Single edits to a nanobody against a Sporocytophaga HMA domain

The target was an HMA domain-containing protein from Sporocytophaga, possibly just one domain of it: METLQFKTNIKCGACVEKAGKALDEASEIKEWNVDINSNDKILTVKGDNISQEVVQKTLDKAGYKIVS

The starting nanobody, numbered sequentially rather than by an antibody scheme, was: QVQLQESGGGLVQAGGSLTLSCAVSGLKSDSYGGGWFRQAPGKEREFVAAISRSGDSTYYTDSVKGRFTISRDNAKNTVFLQMNSLKPEDTAVYYCAAFYGSGSSFWTEEKYVHYWGQGTQVTVSS

Nothing was measured in the lab, and every structure and outcome here was computed.

With Y115->H included, the binder was predicted to track the starting design closely. Y115, in CDR3, had hydrogen-bonded to the target's N37, whereas histidine found no lasting partner. The binder also lost F99's packing on target N33, Y100's backbone bond to target V34, and a like-charge approach of D30 to target E17. The bond from Y115 looked dispensable, and the edit was not kept.

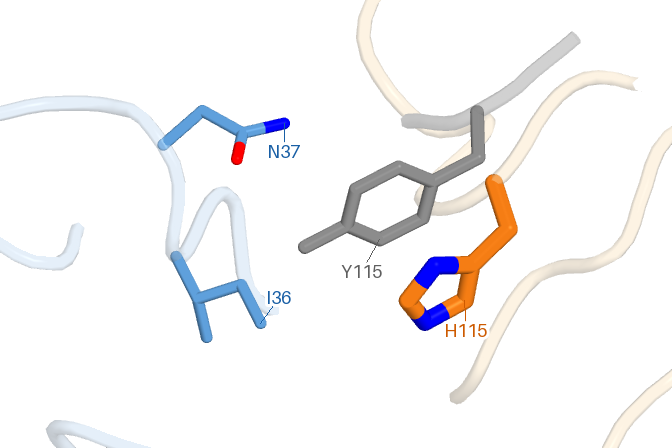
Y115->H near the target's I36 and N37, with the old side chain gray, the new one orange and target residues blue. Only one of the repeated predictions is pictured each time, with dashes for its possible hydrogen bonds; the description keeps to bonds found in a majority of the models.

The G101->W variant's predicted affinity decreased. This CDR3 glycine had only grazed the target's W32 and N33, and with tryptophan the complex could not be modelled reliably. There may have been too little room for a side chain, or the loop may have needed glycine's backbone freedom.

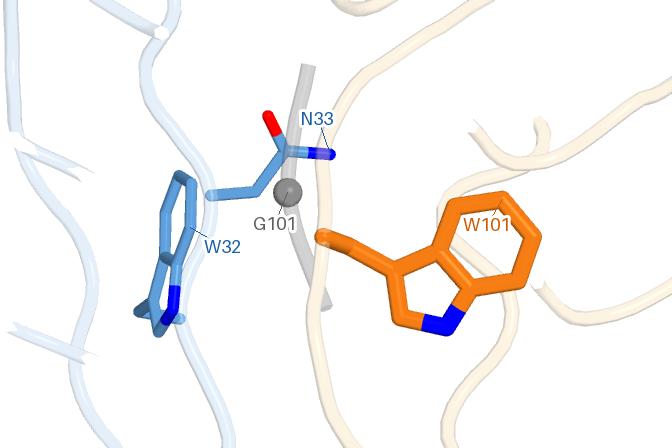
G101->W beside the target's W32 and N33.

Relative to the starting design, S102->T seemed to leave modelled complex formation unaffected. Threonine preserved this CDR3 position's backbone-to-backbone hydrogen bond with target W32 and its packing there, and also touched target E31. Meanwhile, the binder's F99 and H114 stopped packing on target N33 and D35, respectively. The extra methyl was tolerated but not carried forward.

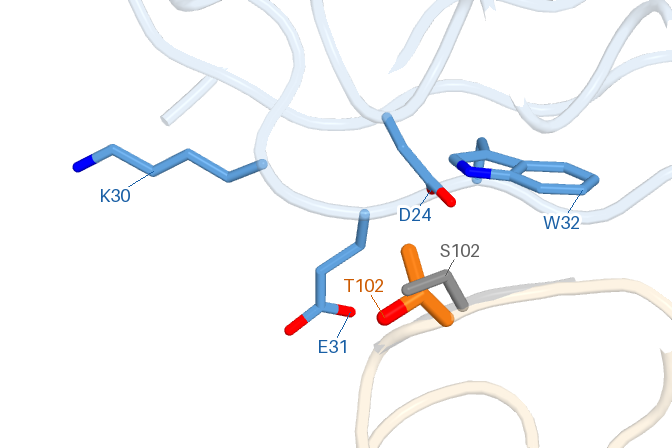
S102->T with the target's D24, K30, E31 and W32.

Tried Y115->T; predicted binding held steady. Threonine made no consistent contact, but the neighbouring H114 took over hydrogen bonding to target N37 and packed on I36, giving up its contacts with V34 and D35. The binder's F99 also came off target N33. This end of CDR3 appeared able to trade contacts at little cost, and the starting design stayed the best so far.

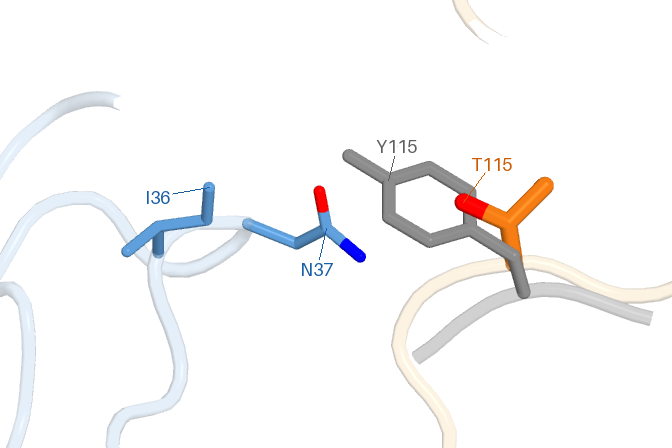
Y115->T near the target's I36 and N37.

As I read the prediction, F106->R was a loss for binding. The CDR3 phenylalanine had lain across the target's strand residues E31, W32, N33, T44 and K46, and the arginine variant had no dependable bound arrangement. A flexible, charged chain was probably a poor substitute for a flat ring, particularly beside the positive K46.

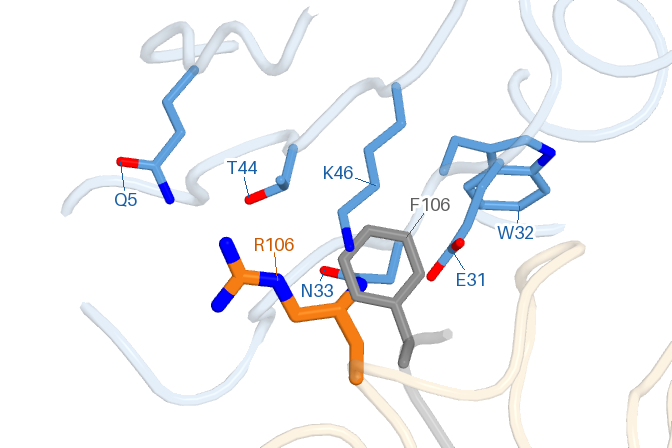
F106->R with the target's E31, W32, N33, T44 and K46.

The prediction for F99->N placed it above the starting design. Phenylalanine at this CDR3 position had packed on target N33, while asparagine hydrogen-bonded to it, a natural pairing of two amides. The binder also shifted on the target. Its Y100 gained packing on E17 but lost I36 and the backbone bond to V34, its S105 packed on K46, its H114 packed on I36, and its D30 no longer sat close to the like-charged E17. The new bond, the shift or both may have helped. This became the best design so far.

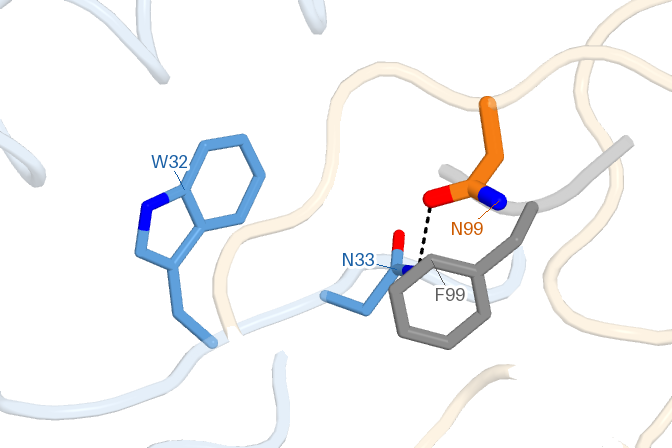
F99->N beside the target's W32 and N33.

With S102->G included, the binder was expected to underperform the best design so far. Glycine kept the backbone bond to target W32 but had no side chain to pack against it, and the binder's S105 stopped packing on target K46. Lost packing and a looser loop were both plausible causes.

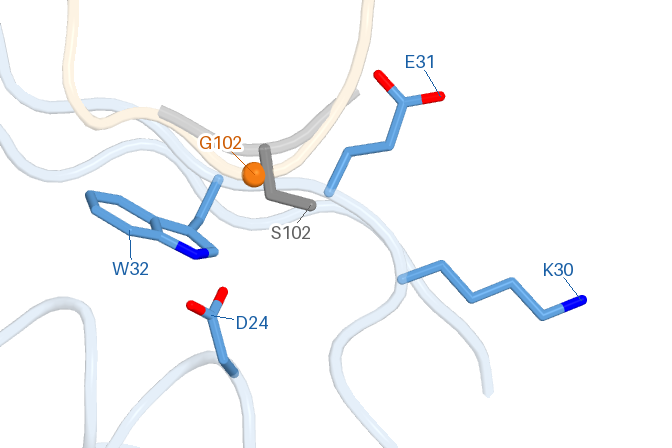
S102->G with the target's D24, K30, E31 and W32.

The G101->W variant's predicted affinity, now with N99 in place, decreased sharply. Once more, replacing the glycine that skimmed target W32 and N33 left no credible complex. The shifted binder seemed no better able to accommodate a large ring there.

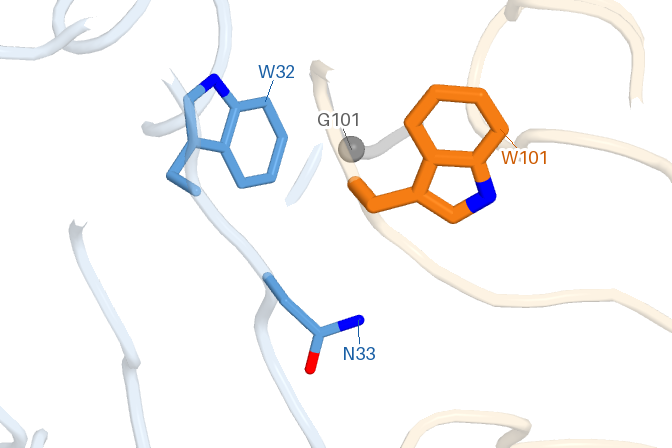
G101->W in the N99 design, beside the target's W32 and N33.

Relative to the best design so far, F106->Y seemed to disfavor complex formation in the model. Tyrosine covered the same target residues as phenylalanine, but the adjacent S105 lost its backbone bond to target E31 and its packing on K46. The added hydroxyl may have nudged the loop out of place.

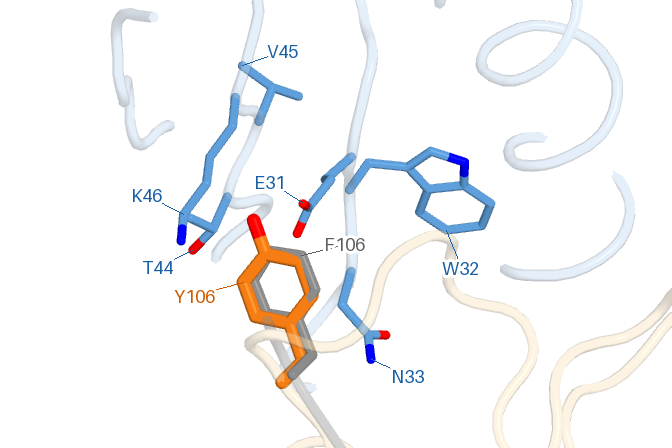
F106->Y with the target's E31, W32, N33, T44 and K46.

Tried G103->H; predicted binding dropped steeply. This CDR3 glycine had made only glancing contact with target E31, and the histidine variant could not be placed with confidence. The contacts did not explain the drop, though the loop may have needed a small, flexible residue here.

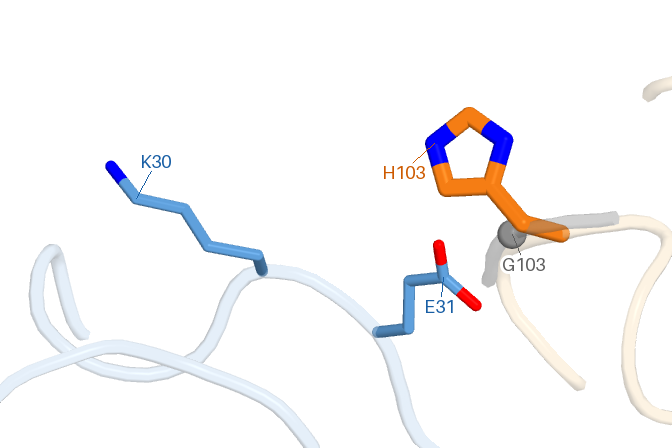
G103->H near the target's K30 and E31.

To my eye, G101->P was a large predicted loss for binding. Glycine's light touch on target W32 and N33 gave way to an unreliable complex. Proline is much smaller than tryptophan but restricts the backbone, so the two results together suggested that glycine's backbone freedom mattered, perhaps along with its size.

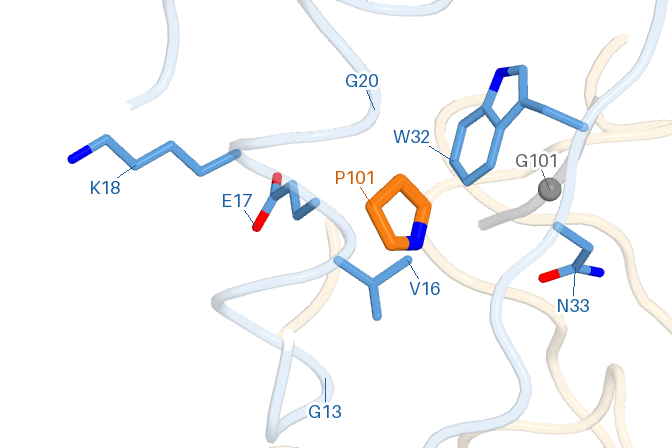
G101->P laid onto the earlier design's pose, with target residues including V16, E17, W32 and N33.

The computed result for S105->V placed it below the best design so far. This CDR3 serine had hydrogen-bonded to target E31 through both backbone and side chain, and had both bonded to and packed on K46. With valine, no convincing bound pose emerged. Its branched, nonpolar side chain has no hydroxyl to offer those charged residues, which probably accounted for the loss.

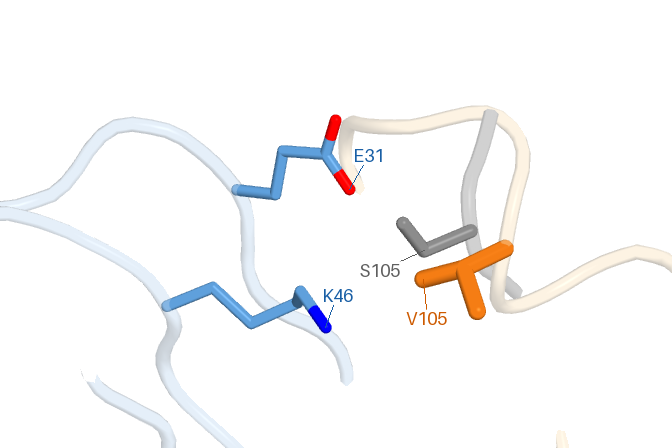
S105->V beside the target's E31 and K46.

With F106->T included, the binder was predicted to fall short of the best design so far. Of the target patch that phenylalanine had covered, threonine reached only N33. The binder's S102 gained a hydrogen bond to the backbone of target W32 but stopped packing on it, and S105 lost its backbone bond to E31 and its packing on K46. Taken with arginine and tyrosine, this pointed to a preference for a broad ring with no polar group.

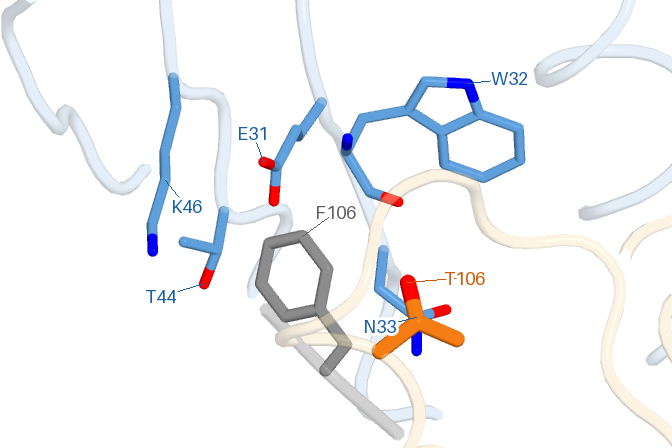
F106->T with the target's E31, W32, N33, T44 and K46.

The S102->L variant's predicted affinity increased. Leucine made the same contacts as serine, the backbone bond to target W32 and packing against it, so the contacts alone did not explain the gain. A larger nonpolar side chain may have covered the tryptophan better, which would fit glycine doing worse and threonine changing little. The edit joined N99 in the best design so far.

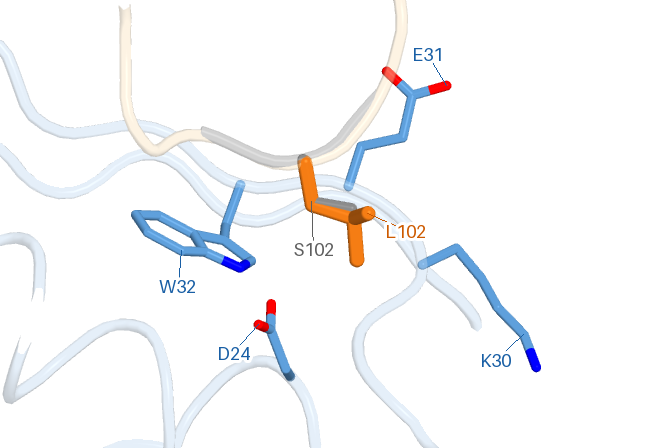
S102->L with the target's D24, K30, E31 and W32.

Relative to the best design so far, Y100->L seemed to strongly favor modelled complex formation. Tyrosine at this CDR3 position had packed on G13, V16 and E17 of the target's helix, and leucine kept V16 and E17. The binder's Y115 now packed on G13 and hydrogen-bonded to the backbone of A14, while its L27, in CDR1, packed on E17. In exchange, the binder's F106 lost target K46, and its Y112 lost packing on V34 and a bond to T44. The smaller side chain may have let other binder residues settle against the helix. L100 was carried forward with N99 and L102.

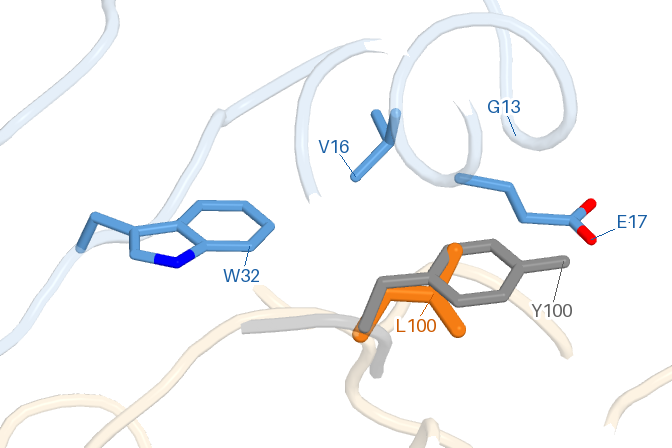
Y100->L with the target's G13, V16, E17 and W32.

Tried R53->N; binding fell sharply, per the model. This CDR2 arginine had formed a salt bridge with the target's helical D24, and the asparagine variant gave no trustworthy complex. Short and neutral, asparagine could supply neither the reach nor the charge, which suggested that the bridge was an important anchor.

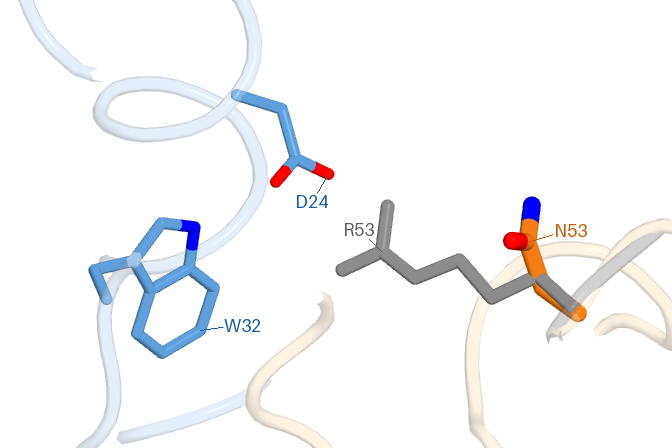
R53->N laid onto the earlier design's pose, with the target's D24 and W32.

By my reading of the model, L102->G was a large loss for binding. As when glycine replaced serine, the backbone bond to target W32 survived and the packing disappeared. The steeper fall from leucine supported the idea that side-chain coverage of W32 mattered.

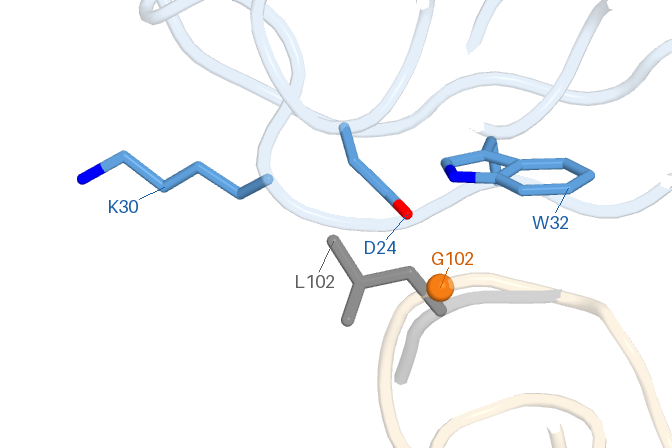
L102->G with the target's D24, K30 and W32.

The best design overall carried F99->N, Y100->L and S102->L, and was predicted to bind far better than the start, with a confidently modelled interface: QVQLQESGGGLVQAGGSLTLSCAVSGLKSDSYGGGWFRQAPGKEREFVAAISRSGDSTYYTDSVKGRFTISRDNAKNTVFLQMNSLKPEDTAVYYCAANLGLGSSFWTEEKYVHYWGQGTQVTVSS

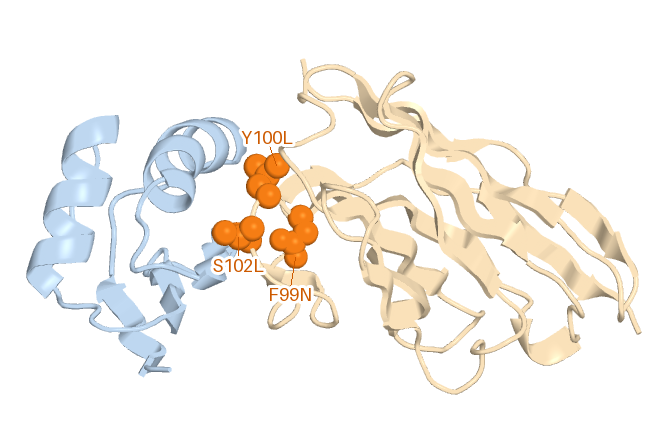
The whole final complex, with the target pale blue, the binder pale orange and the side chains that differ from the start as orange spheres.

The predictions favored a binder whose CDR3 lay along the target's E31 to N33 strand and also reached the helix at V16 and E17. On the strand, they favored asparagine at binder position 99 to hydrogen-bond with N33, leucine at 102 to cover W32 while keeping the backbone bond, serine at 105 to engage E31 and K46, and phenylalanine at 106 to span E31, W32, N33 and T44. On the helical side, they favored leucine over tyrosine at 100, and arginine at 53 opposite the target's D24.

The binder's K111, Y112 and H114 added contacts around the target's N33 to N37 but were never edited. Its Y115 was replaceable early on, yet was not retested once it had engaged target G13, A14 and E17. The predictions argued against replacing the binder's glycines at 101 and 103 with bulky or rigid residues, removing the side chain at 102, losing the hydroxyl at 105 or the charge at 53, and putting anything smaller, charged or more polar at 106.